The surface this binder covers on the Mut7-C RNAse domain-containing protein includes a hydrophobic patch built from helices and a loop, the exposed edge of a strand, and a short neighbouring helix, with charged residues around the rim. Nothing here rests on measurement: every structure and outcome is computed.

Target sequence: MRFVADVMLGKLARWLRLLGYDTIYNPKLSTKELVKIANEEERVFLTRSKRVAEEFGAKNFYIIKAEKFKEQLNEVIKNLHLDTETNLFSRCSICNTEIVEVEKSSIINLIPEETAKSFEEFYQCPKCGKIYWNGSHTTRIVKILNEIKNG

Starting design, a 78-residue minibinder: MAEEFMKELQKVLDEALEEAIKKGESDAFIMPLEFGGNHYAVIIFVKKEDDGSYSYHERAFLDTKEEVERLKKEFNDN

Folding the sequences together gives this model.
Amino acid sequence: MRFVADVMLGKLARWLRLLGYDTIYNPKLSTKELVKIANEEERVFLTRSKRVAEEFGAKNFYIIKAEKFKEQLNEVIKNLHLDTETNLFSRCSICNTEIVEVEKSSIINLIPEETAKSFEEFYQCPKCGKIYWNGSHTTRIVKILNEIKNG
Amino acid sequence: MAEEFMKELQKVLDEALEEAIKKGESDAFIMPLEFGGNHYAVIIFVKKEDDGSYSYHERAFLDTKEEVERLKKEFNDN
Repeated sequence: MRFVADVMLGKLARWLRLLGYDTIYNPKLSTKELVKIANEEERVFLTRSKRVAEEFGAKNFYIIKAEKFKEQLNEVIKNLHLDTETNLFSRCSICNTEIVEVEKSSIINLIPEETAKSFEEFYQCPKCGKIYWNGSHTTRIVKILNEIKNG
Repeated sequence: MAEEFMKELQKVLDEALEEAIKKGESDAFIMPLEFGGNHYAVIIFVKKEDDGSYSYHERAFLDTKEEVERLKKEFNDN
């Protein structure tokens, strides 16, 4: 599922990108231009205004009811049945681009020594150059399961 | 001091996990970490599993102090 976010939903768009969802957000475009993109690219248009979505002829849209960002994100995840795991951290939240794994040696001069020593897998946005790394602690922390697992 | 860095990172991860456990539900956090004059943004997704255990994924990146604080505020002010 791919999105276009209306101008008032910039924070939501950033977090959808962190979850790996291709989300167009451009506050320099009019809502009419955003709806046109959504229709042409078969994206869901996210907005807070049903009237605006209908007025500009959005083919697929979702109306955000929550006012607070965290509630907006939870609303969209729940009601659109979004996967929050499979593509987590696969996109640059700023550029909306899939990030690419890079050799540590190619970016060693761009990261602090403690980072280079602590992590082995690095990623870079090909558009803005921002460097990301995932923690080595992707394993589950099982505080309750110890009784179930051993018992 | 990579060992000291990892200890400070683990404190941040533990705080986020404890907060999600208090709520008894999945949660997401942006936590600042400062180490060696560098400012990091640590993004942490904590998931409550169906069996009642908790797991998390984290990603970090380097940025300016101002940008890291702006990101934390964006999460907390909405």

The binder has two helices and three strands. Its second strand lays Ile43 and Phe45 on the patch around target Trp15 and Phe89, its third pairs with the target backbone at Trp133 and Gly135, and its first helix covers target Phe119.

We begin with E49Y, a variant predicted to behave as a binder equivalent to the starting design. Glu49, on the binder's second strand, sits near the like-charged target Glu85. Tyrosine hydrogen-bonds to that glutamate and touches target Arg140. The exchange looks favorable, but the contacts do not explain why it earns nothing, and the glutamate stays.

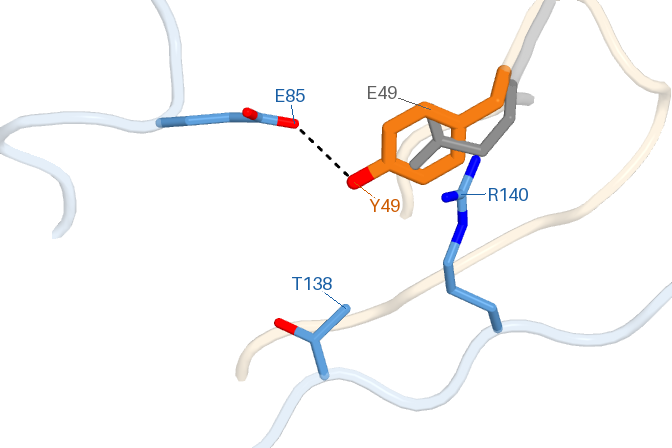
E49Y beside target Glu85, Thr138 and Arg140, with the old side chain gray, the new one orange and target residues blue. Dashes in these pictures mark polar contacts in a single prediction; the text follows the consensus of the predictions, so the two can differ.

Next come S53I and E67L, which together are estimated to diminish binding. Third-strand Ser53 rests against target Val142, whereas isoleucine only grazes that region. Leu67, on the binder's second helix, brushes target Lys130 where glutamate had no steady partner, and binder Phe45 leaves target Trp15. Either substitution could be responsible, and neither is kept.

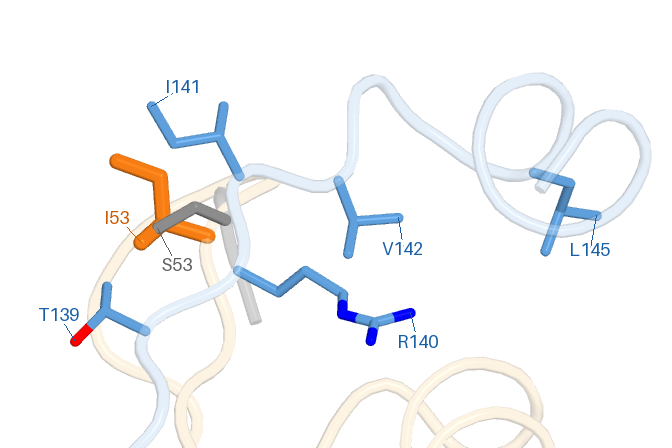
S53I with target Thr139, Arg140, Ile141 and Val142.

With I30L and R59Q, predicted affinity is higher than that of the best design so far. On the binder's first strand, Leu30 gives up isoleucine's contact with target Trp15. On the third, Gln59 does what arginine did, hydrogen-bonding to target Asn134 and the Phe89 backbone while lying against Phe89 and Tyr132. Binder Asp14 also gains a salt bridge to target Arg140. A shorter, neutral side chain may make the same contacts more cheaply, but the credit cannot be divided. Both substitutions carry forward.

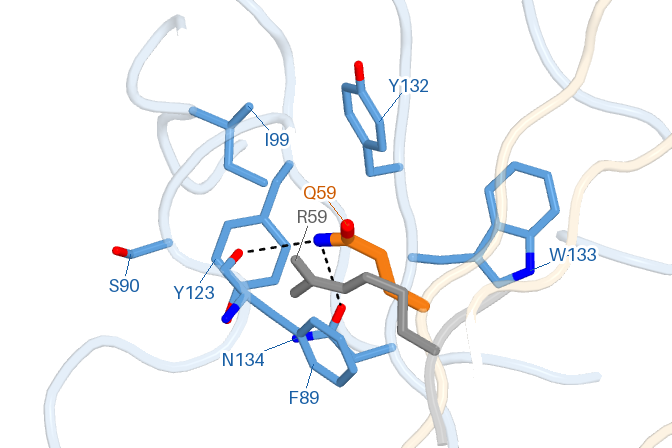
R59Q among target Phe89, Tyr132 and Asn134.

Due to F5M, the modelled interaction is undermined. Both side chains reach from the binder's first helix to target Glu114, and binder Phe45 picks up target Thr84, so the contacts offer no clear cause. Phenylalanine remains.

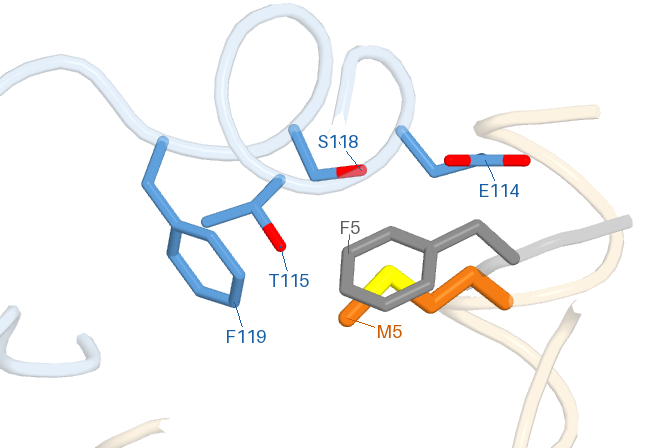
F5M near target Glu114, Ser118 and Phe119.

Versus the best design so far, Q59V is predicted to bind far worse. Valine touches target Phe89 and Asn134, but it cannot make glutamine's side-chain hydrogen bonds and misses Tyr132. The backbone bond from binder Glu58 to target Gly135 also goes, as does the salt bridge from binder Lys47 to target Glu85, suggesting a wider disturbance. Glutamine is retained.

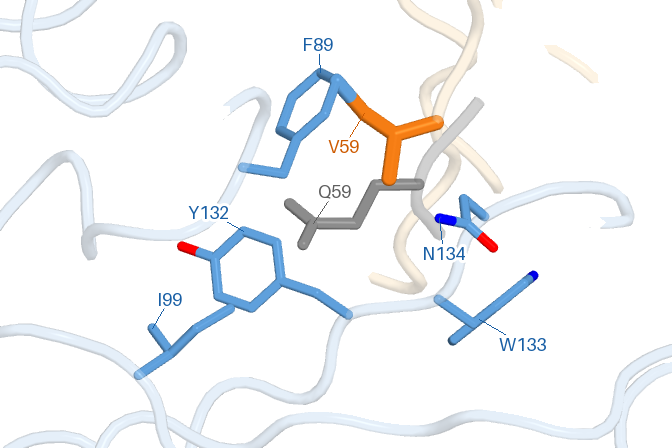
Q59V with target Phe89, Tyr132 and Asn134.

For F5N, the model returns essentially unaltered binding. Asparagine loses the contact with target Glu114, and binder Ala2 and Met6 let go as well, while binder Glu25 and Ser26 meet target Asn74. Those gains may offset the losses. The ring therefore seems dispensable, although the substitution is not adopted.

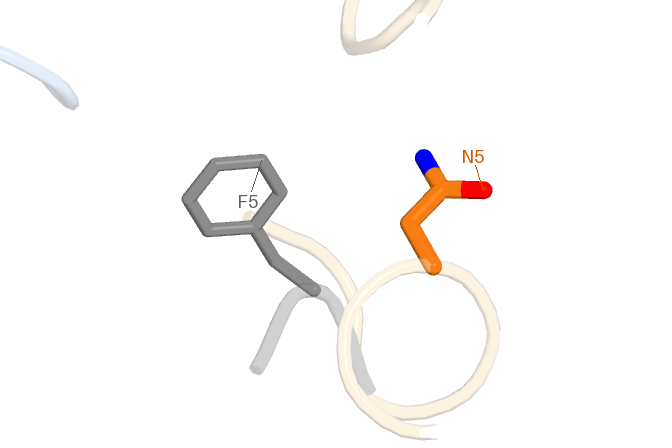
F5N, with the old binder laid onto the new pose and no target residue near enough to draw.

Variant F45Y behaves, in the prediction, much like the best design so far. This second-strand ring keeps target Leu88 but loses Trp15, and the added hydroxyl finds no hydrogen-bond partner on the target, as one might expect on a greasy patch. We continue with phenylalanine.

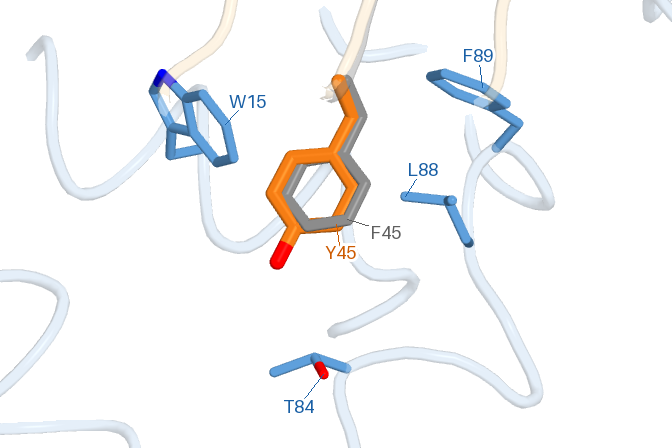
F45Y beside target Trp15, Thr84, Leu88 and Phe89.

Our model estimates that E58F boosts binding. On the binder's third strand, glutamate contacted only target Gly135. Phenylalanine preserves the backbone bond there and also reaches target Phe119 and Asn134, plausibly burying surface that a carboxylate suits poorly. Binder Tyr54 and Tyr56 gain backbone bonds to target Thr139 and His137, though binder Asp14 loses its salt bridge and Gln59 its hydrogen bond to target Asn134. E58F is kept.

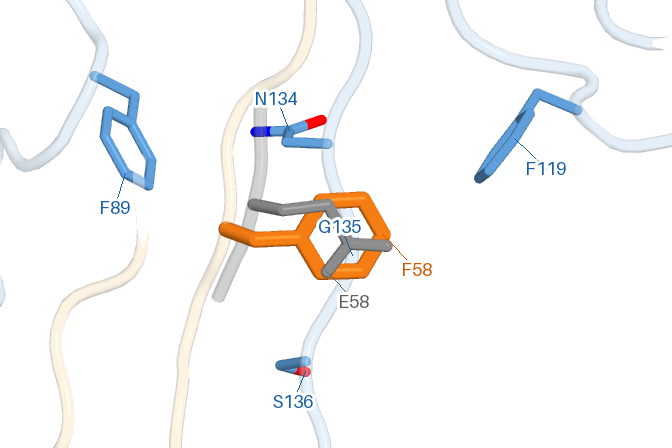
E58F with target Phe119, Asn134 and Gly135.

Combining I43G with Q59Y gives a much lower computed affinity. Glycine removes the side chain that covered target Trp15, Leu18 and Phe89, and binder Phe45 loses target Leu19 and Leu88. Tyrosine keeps target Phe89 but trades Tyr132 for Asn134. Hollowing out the hydrophobic contact is probably costly, though neither substitution is tested alone. Both are discarded.

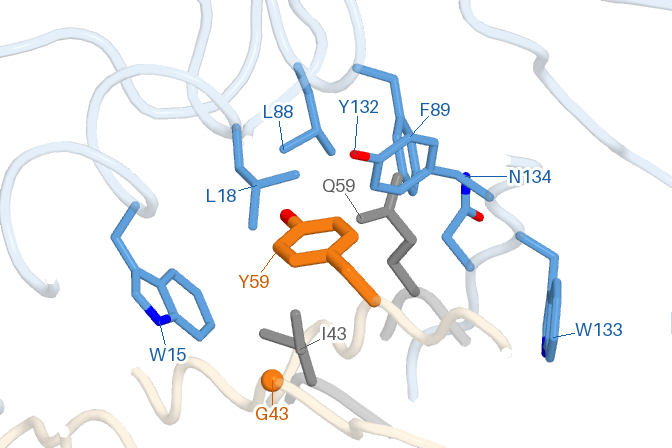
Q59Y and I43G with target Trp15, Leu18, Phe89 and Tyr132.

With Q59V, now placed beside binder Phe58, the predicted interaction is severely undermined. Valine retains both of glutamine's current partners, target Phe89 and Tyr132, and adds Asn134, so lost contacts cannot explain this result. A branched, nonpolar side chain may simply fit this partly polar site badly. Glutamine stays.

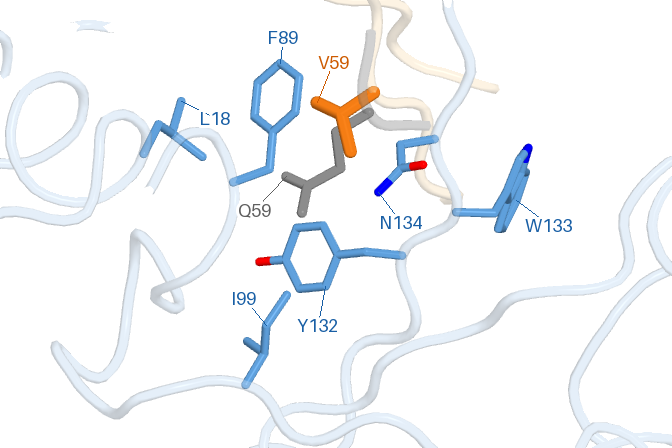
Q59V among target Leu18, Phe89, Tyr132 and Asn134.

Against the best design so far, Q59K plus D63Y is expected to bind far worse. Lysine preserves the packing against target Phe89 and Tyr132 and hydrogen-bonds to the Phe89 backbone. In the binder's loop, replacing Asp63 turns a salt bridge with target Lys130 into a glancing touch. The cost could come from that lost pairing, from placing a charge between aromatic rings, or from both. The pair is dropped.

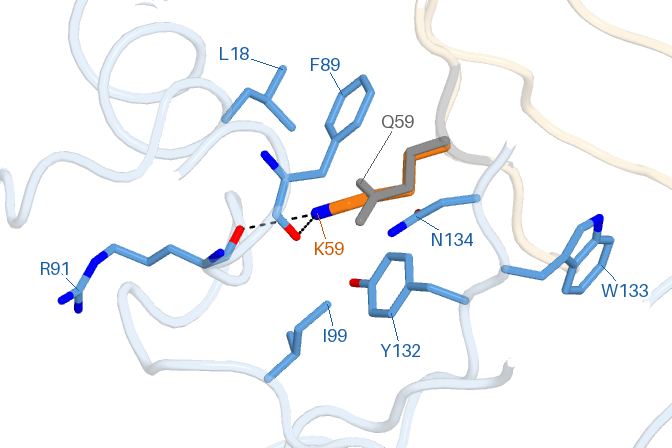
Q59K near target Phe89, Arg91 and Tyr132.

The prediction for A60M is improved binding to the target. Alanine, on the binder's third strand, already touches target Trp133 and pairs with its backbone. Methionine keeps both interactions and extends to target Phe119, so its flexible, nonpolar chain probably fills space between the two rings. Binder Leu62 also regains contact with target Trp133. A60M joins the design.

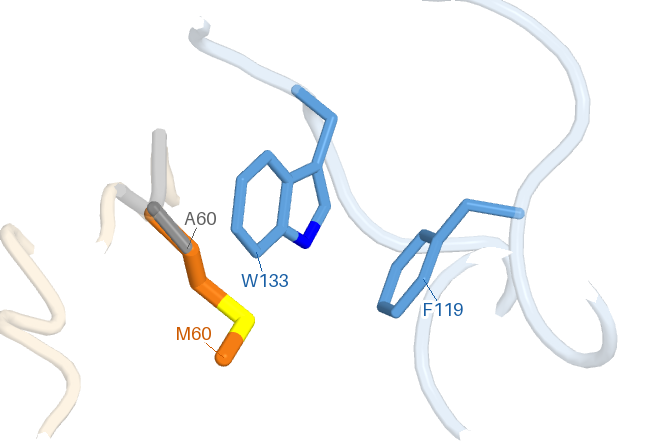
A60M with target Phe119 and Trp133.

Variant Q59W is modelled as a badly compromised binder. Tryptophan adds target Tyr123, Trp133 and Asn134 to glutamine's partners, but binder Ile43 loses target Leu18, and binder Phe45 loses target Leu19. The bulky ring may lever the neighbouring strand away from the patch, which shows why a local gain should be read alongside the whole interface. It is not kept.

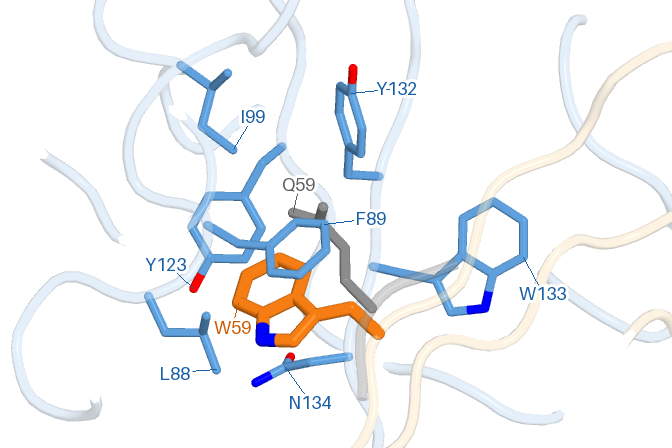
Q59W among target Phe89, Tyr123, Tyr132, Trp133 and Asn134.

Our model estimates that Q59I diminishes binding. Isoleucine holds target Phe89 and Tyr132 and adds Asn134, while binder Ile43 and Leu62 slip off target Phe89 and Trp133, respectively. The penalty is smaller than valine's, yet consistent with a site ill suited to branched, nonpolar residues. The design keeps glutamine.

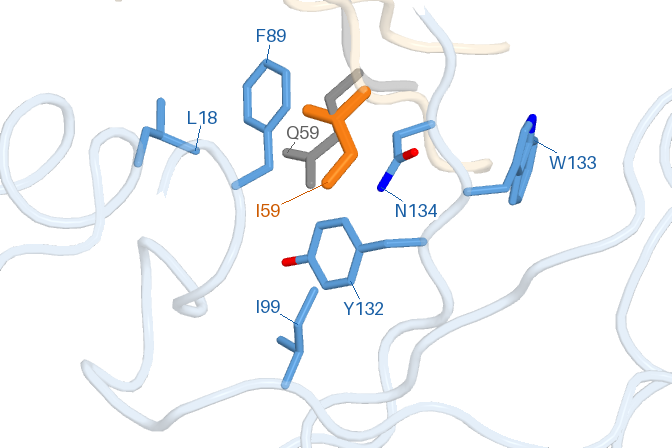
Q59I beside target Phe89, Tyr132 and Asn134.

The A28Q variant's predicted affinity is about the same as that of the best design so far. Either residue on the binder's first strand touches target Trp15 and hydrogen-bonds through its backbone to target Lys70. The longer side chain finds no new partner, and alanine remains.

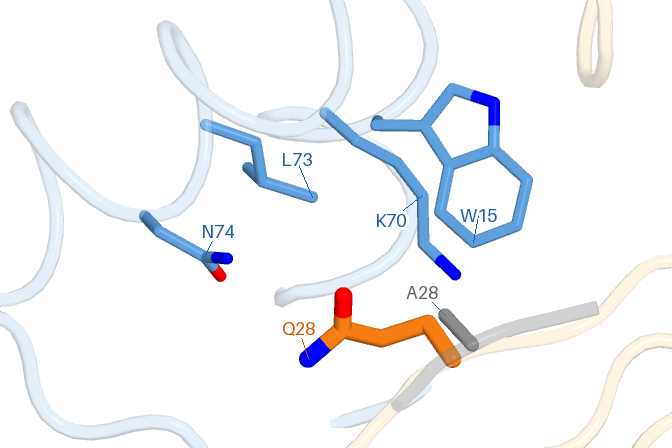
A28Q with target Trp15, Lys70, Leu73 and Asn74.

Under R70D, the computed interaction is essentially undisturbed. Arginine on the binder's second helix lies close to target Arg14. Aspartate removes that like-charge pairing but forms no steady contact, while binder Phe75 trades target Phe69 for Leu18. Water may already screen the repulsion. The substitution is left out.

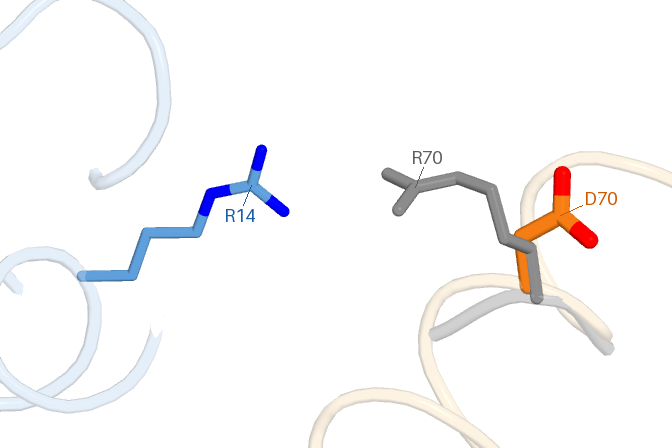
R70D and target Arg14.

The best design overall carries I30L, R59Q, E58F and A60M. It is predicted to bind far better than the start, with a confidently modelled interface.

Final sequence: MAEEFMKELQKVLDEALEEAIKKGESDAFLMPLEFGGNHYAVIIFVKKEDDGSYSYHFQMFLDTKEEVERLKKEFNDN

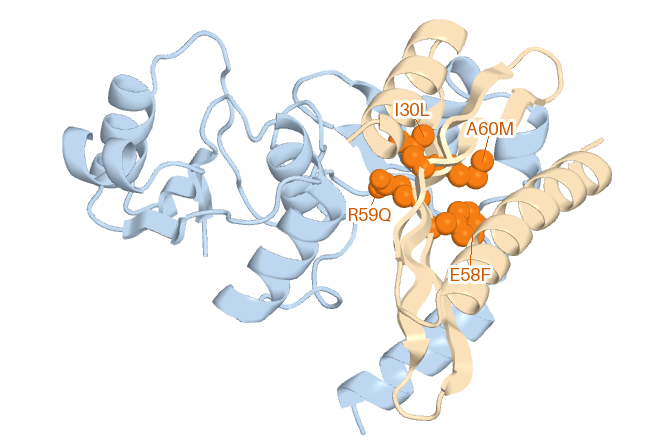
The final complex, with the target pale blue, the binder pale orange and the side chains that differ from the start as orange spheres.

Against this target, the predictions favor a binder strand that pairs with the backbone at target Trp133 and offers sizeable hydrophobic side chains, phenylalanine at 58 and methionine at 60, to target Phe119. Between them, binder position 59 does best with slender, neutral, polar glutamine against target Phe89 and Tyr132. Valine, isoleucine and tryptophan are best avoided there, while arginine, lysine and tyrosine fare worse only in comparisons that involve a second substitution.

The favored design also keeps hydrophobic Ile43 and aromatic Phe45 on the target's Trp15 patch, and acidic Asp63 beside target Lys130, although the evidence for 43 and 63 comes from paired substitutions. At binder position 5, asparagine is tolerated and methionine is disfavored. Relieving like-charge neighbours at binder positions 49 and 70 brings no predicted gain. The clearest gains come from extending nonpolar packing from the paired strand.